The target is a bacterial acylphosphatase, with the sequence: MPSIKRIHLIIHGIVQGVNFRFSTRQKALSLGLKGWVRNKKDGSVEAVAEGSEEAISEFIKWCNIGPEMANVTKVQIKEVTASSMLGKFSIEF

The starting antibody Fv, its heavy (H:) and light (L:) chains each numbered sequentially, is: VH: DVQLVESGGGLVQPGGSRKLSCAASGFTLLFYSMHWVRQAPEKGLEWVAYINQIGNQKYYADTVKGRFTISRDNPKNTLFLQMTSLRSEDTAMYYCARDKYYVPYYIDAFDVWGAGTTVTVSS VL: DIQLTQSPASLAVSLGQRVTISCRASESLLSDGYDSLQWYQQKPGQPPKLLIYAASKLASGVPARFSGSGSGTDFSLNIHPVEEDDIAMYFCQQLESHTATFGGGTKLEIK

Predicted starting complex, target first:
Amino acid sequence: MPSIKRIHLIIHGIVQGVNFRFSTRQKALSLGLKGWVRNKKDGSVEAVAEGSEEAISEFIKWCNIGPEMANVTKVQIKEVTASSMLGKFSIEF
Amino acid sequence: DVQLVESGGGLVQPGGSRKLSCAASGFTLLFYSMHWVRQAPEKGLEWVAYINQIGNQKYYADTVKGRFTISRDNPKNTLFLQMTSLRSEDTAMYYCARDKYYVPYYIDAFDVWGAGTTVTVSS
Amino acid sequence: DIQLTQSPASLAVSLGQRVTISCRASESLLSDGYDSLQWYQQKPGQPPKLLIYAASKLASGVPARFSGSGSGTDFSLNIHPVEEDDIAMYFCQQLESHTATFGGGTKLEIK
């Protein structure tokens, strides 16, 4: 049985002002993921997602593409250990 | 025990083809961009190819562009290098390397290398 | 394309001495406060091993007698004190976006 995984992502490119955070939340909720997504000051998008290995795999695939108006150029991923509980996938500021 | 193991090397004639494999164990390949690097006998290191986590971005050194194709099978935790139109100057030890992203520095480095597999192109 | 020029091409030193290996980049490697300049060690018959990333940061498990310095276009790898285990080839590397360039390498031998 796949175990629960938690990942931290930083998504680079033309990713702010293109509906990325809302589209990411929509995708994550459809996959049953917990976590959050936010804009960073440097123009990137940061996310944390937790769920089954299968759901995480689909989320990573989506993050490499993004919504129609985005242009994703690099996705950095780090597997992390759970240090706090995550809630329903949200947009953070 | 994070490990990368290359295979598929050997002797091949000029103009021939060869597909290299790189099996990853101890970590999930999907989480990492991957590279191929080669080293001709008694020579330095030459970067060959890059592939991102899902395989929708690929880049190649000018010396191999149009002849080599990097690919990955994430469910099988395996990276590949398809080589065609091989030339004598492609003779080398071929390494796969894992691209680790270092936060907070935002710097990539090759933190895990396989032991390599040798391709020899000779008539 | 960024070029990396390593010097010297080879050197031999006595145990316990200091070694300095130079790497010069054709363009500045500095971005957002950090340089994308790595150092790798390759012992005979072995694959490369990461020693230094971001010009000066030691990779996990690397002894403190290795250190990296420099910024922009001029970088150095220092080994002090040199031990017999340090017989190897040393390569600098830049990694910009998706592609990498390696220096020509430096062969270290013990007298």

All structures and outcomes here are a model's predictions, and none has been tested by experiment.

## Candidate 1: L:T99I

The mutation L:T99I, in CDR-L3, leaves predicted affinity about where it was. Neither the threonine nor the more hydrophobic isoleucine makes a steady contact with the target. Elsewhere, H:Y101 gains a contact with target I10, H:D108 a hydrogen bond to target Q76, and L:H98 a contact with target K74, but these bring no net benefit. The starting design remains the parent, from which the next candidate is made.

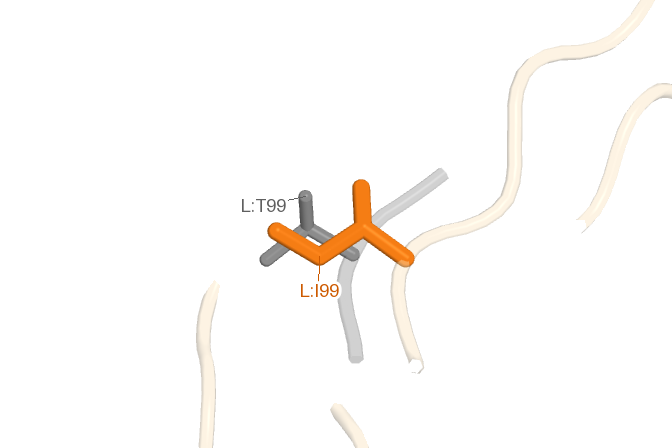
L:T99I, with no target residue near enough to draw; close-ups show the old side chain in gray, the new one in orange and target residues in blue. Dashes in these pictures mark polar contacts in a single prediction; the text follows the consensus of the predictions, so the two can differ.

## Candidate 2: H:Y101I

In CDR-H3, H:Y101I is predicted to weaken binding greatly. The parent's tyrosine rests against Q76, on a strand of the target, whereas the isoleucine variant cannot be placed with confidence. Isoleucine branches close to the backbone and may fit poorly where a flat ring lies comfortably. The mutation is dropped.

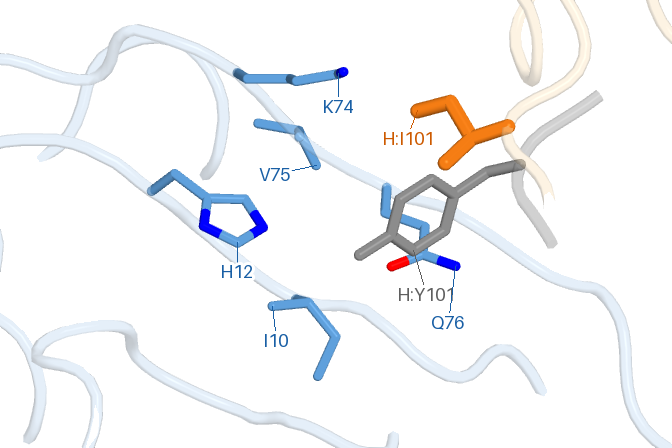
H:Y101I with target I10, H12, K74, V75 and Q76.

## Candidate 3: H:I54R and H:Y106D

With H:I54R in CDR-H2 and H:Y106D in CDR-H3, the antibody is far less likely to bind, by the model. In the parent, H:I54 lies against K61, N64 and I65 on a target helix, while H:Y106 only grazes target K40. The variant has no reliable pose. Arginine would replace a compact hydrophobic group with a positive charge beside K61, and aspartate would remove an aromatic surface. Either could be responsible, and neither is kept.

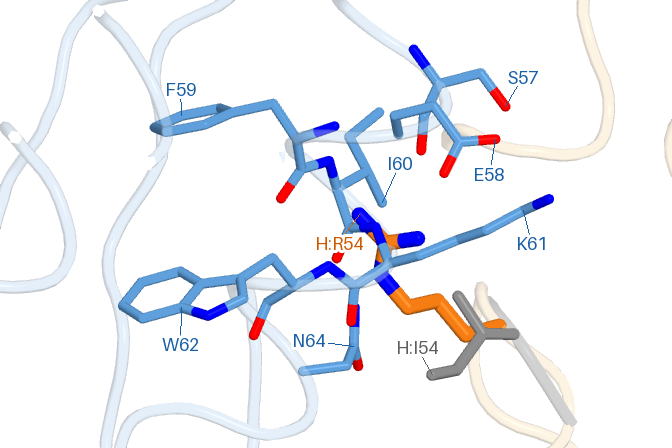
H:I54R, laid onto the parent's pose, with target S57, E58, F59, I60, K61, W62 and N64.

## Candidate 4: H:F31N

Predicted affinity falls with H:F31N, in CDR-H1. The phenylalanine sits among target I7, I60, I77 and E79, a largely hydrophobic patch where helix meets sheet. With asparagine, the model settles on no clear arrangement. A small polar amide is probably a poor substitute for a ring that shields isoleucines from water, and H:F31 stays.

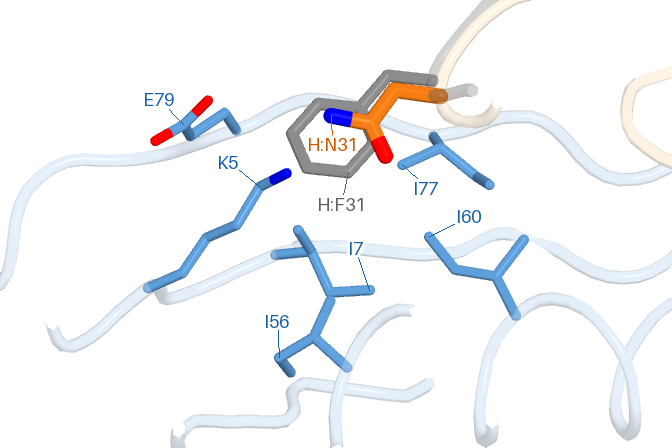
H:F31N with target K5, I7, I56, I60, I77 and E79.

## Candidate 5: H:Q57T

The CDR-H2 variant H:Q57T is predicted to bind more weakly. The parent's glutamine reaches a target strand and hydrogen-bonds to the backbone of V72; the threonine variant's pose is uncertain. Threonine is also polar, but shorter and branched, so reach or shape may be the difficulty. The parent is unchanged.

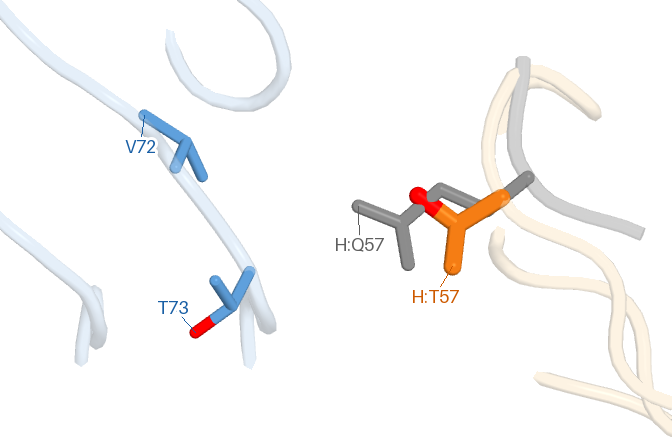
H:Q57T with target V72 and T73.

## Candidate 6: L:D32K

Reversing a charge in CDR-L1 with L:D32K is predicted to strengthen binding. The aspartate has no lasting contact with the target, but the lysine forms a salt bridge with D42 in a target loop. A long, positive side chain suits this acidic neighbor, and the new pairing is the likeliest source of the gain. The heavy chain also picks up contacts: H:Q57 with target T73, H:Y101 with target I10, and H:V103 with target H8. This candidate becomes the parent.

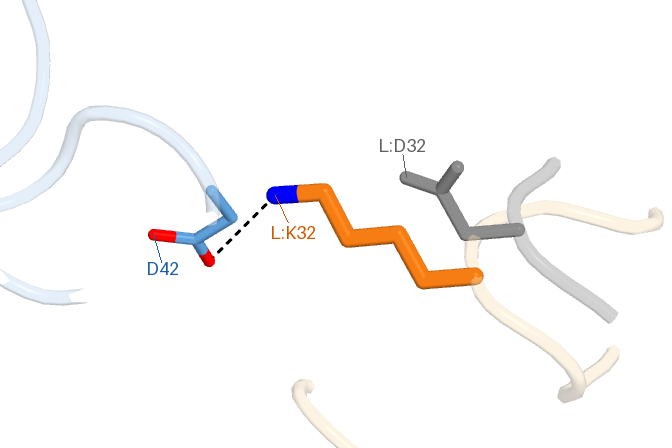
L:D32K with target D42.

## Candidate 7: H:N52D and H:Y106V

Combining H:N52D in CDR-H2 with H:Y106V in CDR-H3 makes predicted affinity fall steeply. In the parent, H:N52 hydrogen-bonds to target N64, and H:Y106 both lies against target K40 and hydrogen-bonds to it. Afterwards, the aspartate merely brushes N64, the valine has only a marginal contact with target Q76, and H:V103 leaves target H8.

Aspartate lacks asparagine's hydrogen-bond donor, and valine has neither tyrosine's reach nor its hydroxyl. Both losses are plausible causes, but their shares cannot be separated. The pair is discarded.

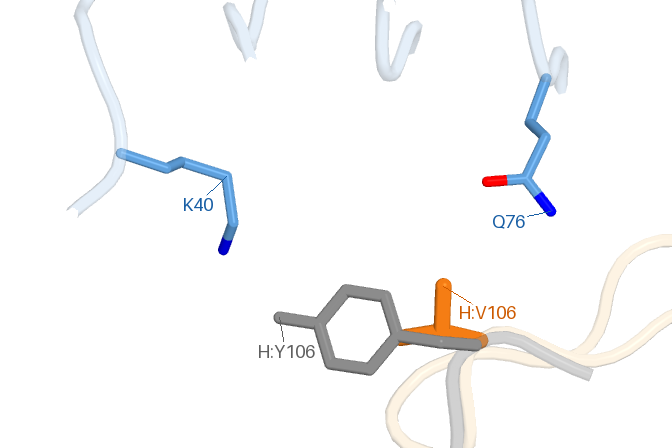
H:Y106V with target K40 and Q76.

## Candidate 8: H:Y101Q

H:Y101Q is predicted to bind much more weakly than the parent. The tyrosine now packs against target I10 and Q76 and hydrogen-bonds to Q76, while the glutamine variant yields no trustworthy pose. Glutamine could in principle form such a bond too, but a flexible polar side chain may be unwelcome next to the hydrophobic I10. The mutation is not retained.

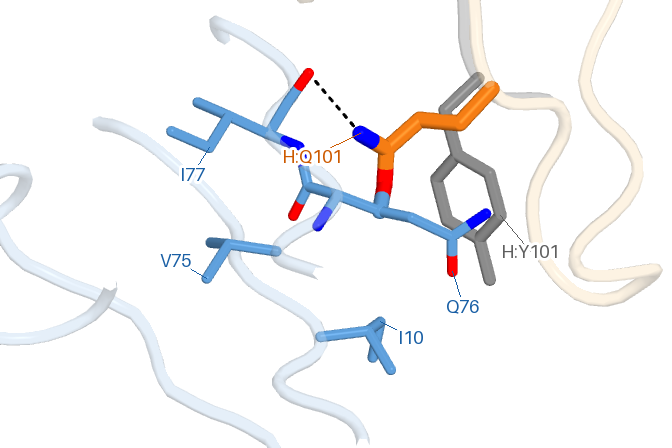
H:Y101Q with target I10, V75, Q76 and I77.

## Candidate 9: H:L30F

By the model, H:L30F in CDR-H1 leaves the antibody much less likely to bind. Leucine sits against S57 and I60 on the target helix, and phenylalanine touches these and K61 as well. Farther away, however, H:V103 loses target K78 and the salt bridge between L:K32 and target D42 disappears. The bulkier ring may shift the whole antibody, gaining a local contact at the expense of distant ones. The leucine stays.

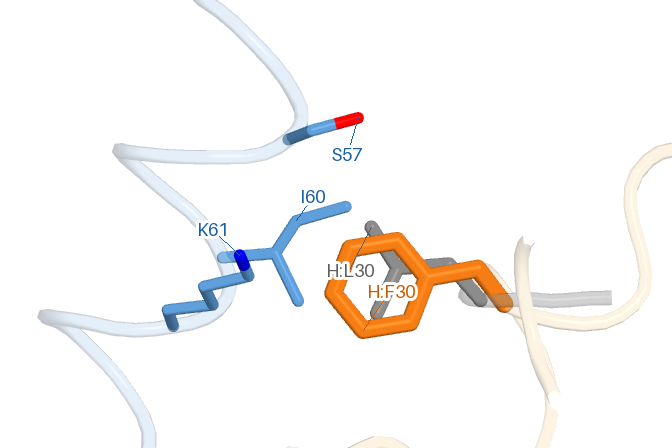
H:L30F with target S57, I60 and K61.

## Candidate 10: H:Y101A

Predicted binding is essentially unchanged by H:Y101A. Alanine still touches target Q76, but gives up the hydrogen bond to it and the contact with target I10. The rest of CDR-H3 rearranges its contacts: H:V103 moves from target H8 and K78 to I10, while H:Y106 trades its hydrogen bond to target K40 for one to D42 and meets target H12.

The ring is therefore not indispensable. A small residue may let its neighbors compensate in a way that isoleucine and glutamine do not. With no net gain, the parent stands.

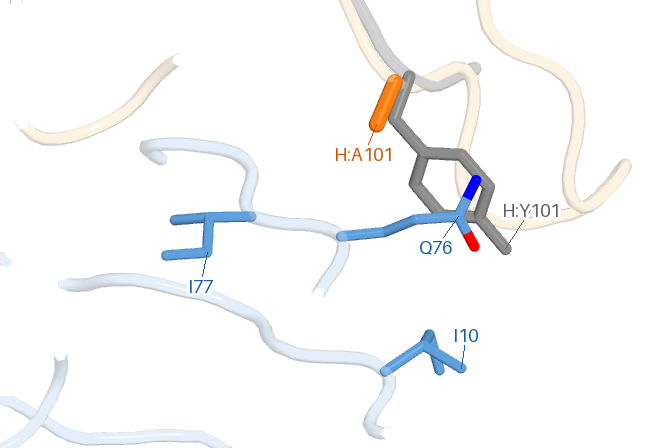
H:Y101A with target I10, Q76 and I77.

## Candidate 11: H:Y101F

Predicted affinity rises when H:Y101F removes the tyrosine's hydroxyl. The hydrogen bond to target Q76 goes, but the ring keeps its contacts with I10 and Q76 and extends to target I77. In addition, H:Y32 forms a hydrogen bond with target E79, and H:Q53 settles against target I60.

Across the variants here, the site seems to prefer a flat, nonpolar ring, to tolerate a very small residue, and to reject the branched or polar ones of middle size. This candidate, which also carries L:D32K, is the new parent.

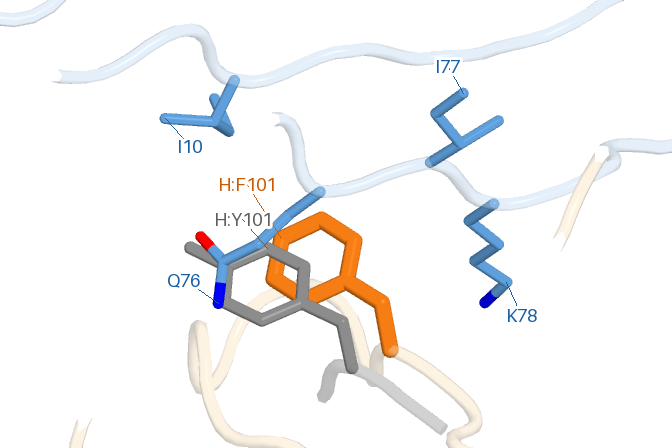
H:Y101F with target I10, Q76, I77 and K78.

## Candidate 12: H:L30I

The mutation H:L30I neither strengthens nor weakens predicted binding appreciably. In this parent the leucine contacts target S57, I60 and K61, and isoleucine does the same. Set beside the phenylalanine result, this suggests that the helix surface accepts different branching more readily than extra bulk. The parent keeps its leucine.

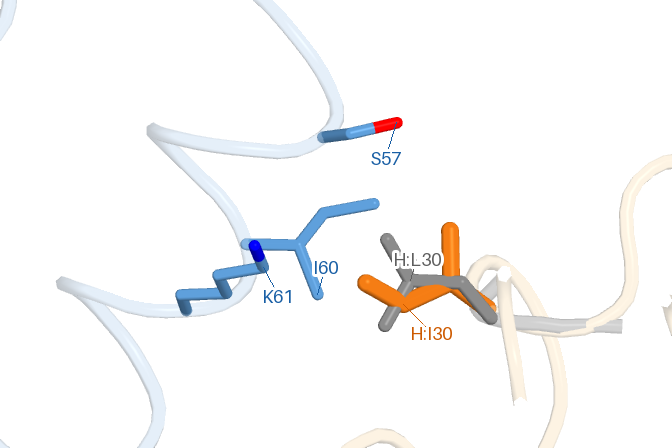
H:L30I with target S57, I60 and K61.

## Candidate 13: H:D108P

A large fall in predicted affinity follows H:D108P, in CDR-H3. The aspartate forms a salt bridge with target K74 and a hydrogen bond with Q76 on the same strand; proline holds no steady contact. Although H:F31 gains target I77, the hydrogen bonds from H:T28 to target E53 and from H:Y32 to target E79 are lost, as is the packing of H:Q53 against target I60. Proline removes the charge and restricts the backbone, so lost attraction and a distorted loop may both contribute. The mutation is dropped.

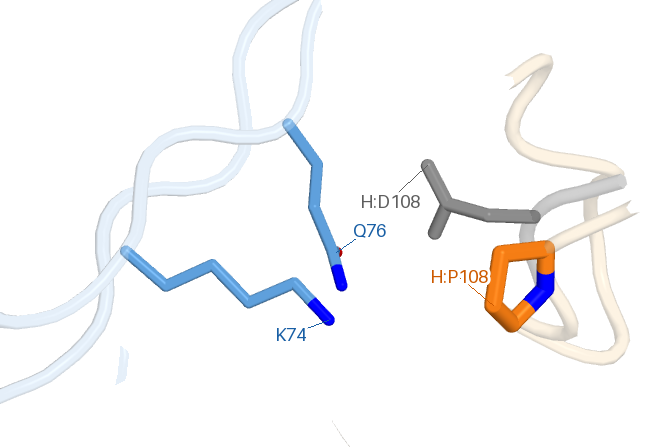
H:D108P with target K74 and Q76.

## Candidate 14: H:Q57K and H:V103L

Together, H:Q57K in CDR-H2 and H:V103L in CDR-H3 are predicted to make the antibody bind more tightly. The glutamine hydrogen-bonds to the backbone of target V72 and T73 and rests on T73, whereas the lysine only skims N71, V72 and T73. At H:103, leucine keeps valine's contacts with target H8 and K78.

These contacts do not explain the gain. Leucine might cover the sheet more fully, but neither mutation is tested alone. The glutamine's hydrogen bonds appear dispensable in this setting, so their loss may not be the whole reason threonine fares poorly. Both mutations pass into the new parent.

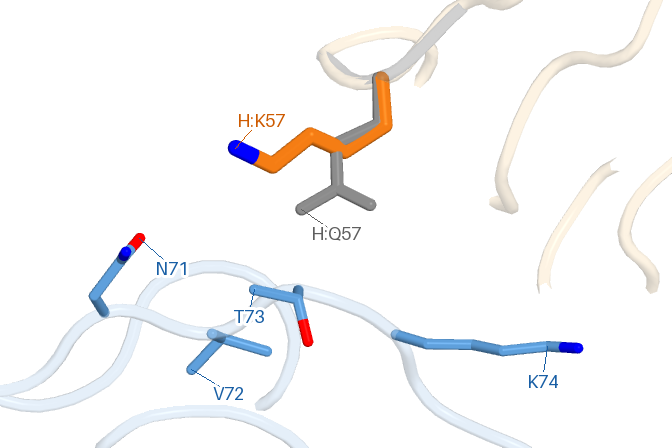
H:Q57K with target N71, V72, T73 and K74.

## Candidate 15: H:L30I

Made on the updated parent, H:L30I again leaves predicted affinity about level. Isoleucine preserves leucine's contacts with target S57, I60 and K61. Nearby, H:T28 comes to rest against target E53 and H:F31 against target K5, without evident benefit. The parent is retained.

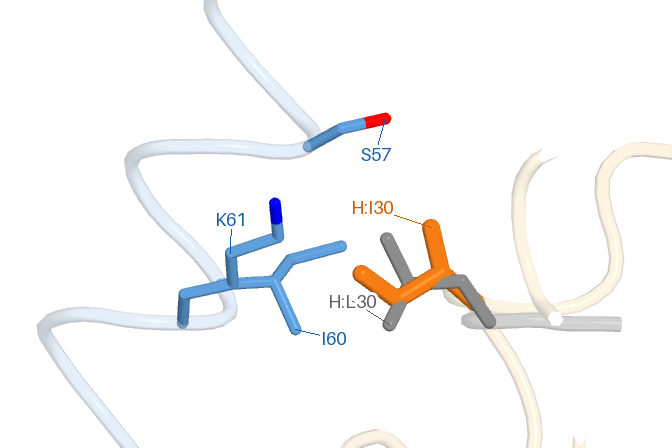
H:L30I on the updated parent, with target S57, I60 and K61.

## The final design

The best design is candidate 14, carrying L:D32K, H:Y101F, H:Q57K and H:V103L. It is predicted to bind far more tightly than the starting antibody, and its interface is modelled with confidence.

Its sequence is: VH: DVQLVESGGGLVQPGGSRKLSCAASGFTLLFYSMHWVRQAPEKGLEWVAYINQIGNKKYYADTVKGRFTISRDNPKNTLFLQMTSLRSEDTAMYYCARDKFYLPYYIDAFDVWGAGTTVTVSS VL: DIQLTQSPASLAVSLGQRVTISCRASESLLSKGYDSLQWYQQKPGQPPKLLIYAASKLASGVPARFSGSGSGTDFSLNIHPVEEDDIAMYFCQQLESHTATFGGGTKLEIK

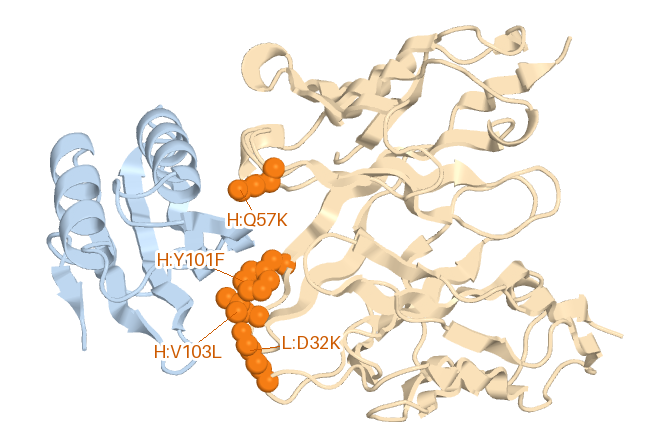
The whole final complex, with the target in pale blue, the antibody in pale orange and the side chains that differ from the start as orange spheres.

## What the target wants from a binder

Along the target's helix and the adjoining sheet, the predictions favor hydrophobic side chains of well-matched size: leucine or isoleucine at H:30 against S57, I60 and K61, and phenylalanine at H:31 among I7, I56 and I60. On the strands, they favor phenylalanine at H:101 against I10, Q76 and I77. Charge complementarity is favored too, with lysine at L:32 for target D42 and aspartate at H:108 for target K74 and Q76.

The evidence is less direct for keeping H:N52 at target N64, H:I54 on the helix and H:Y106 at target K40, and for adopting H:K57 and H:L103, because these changes are tested only in pairs. The modelled interface also includes hydrogen bonds from H:T28 to target E53, H:Y32 to E79, H:Q53 to V75, L:S97 to K74 and L:H98 to T73, none probed by mutating those residues.

The predictions argue against phenylalanine at H:30, asparagine at H:31, threonine at H:57, isoleucine or glutamine at H:101, and proline at H:108. More generally, they favor changes that improve local fit or charge pairing while preserving contacts across the rest of the interface.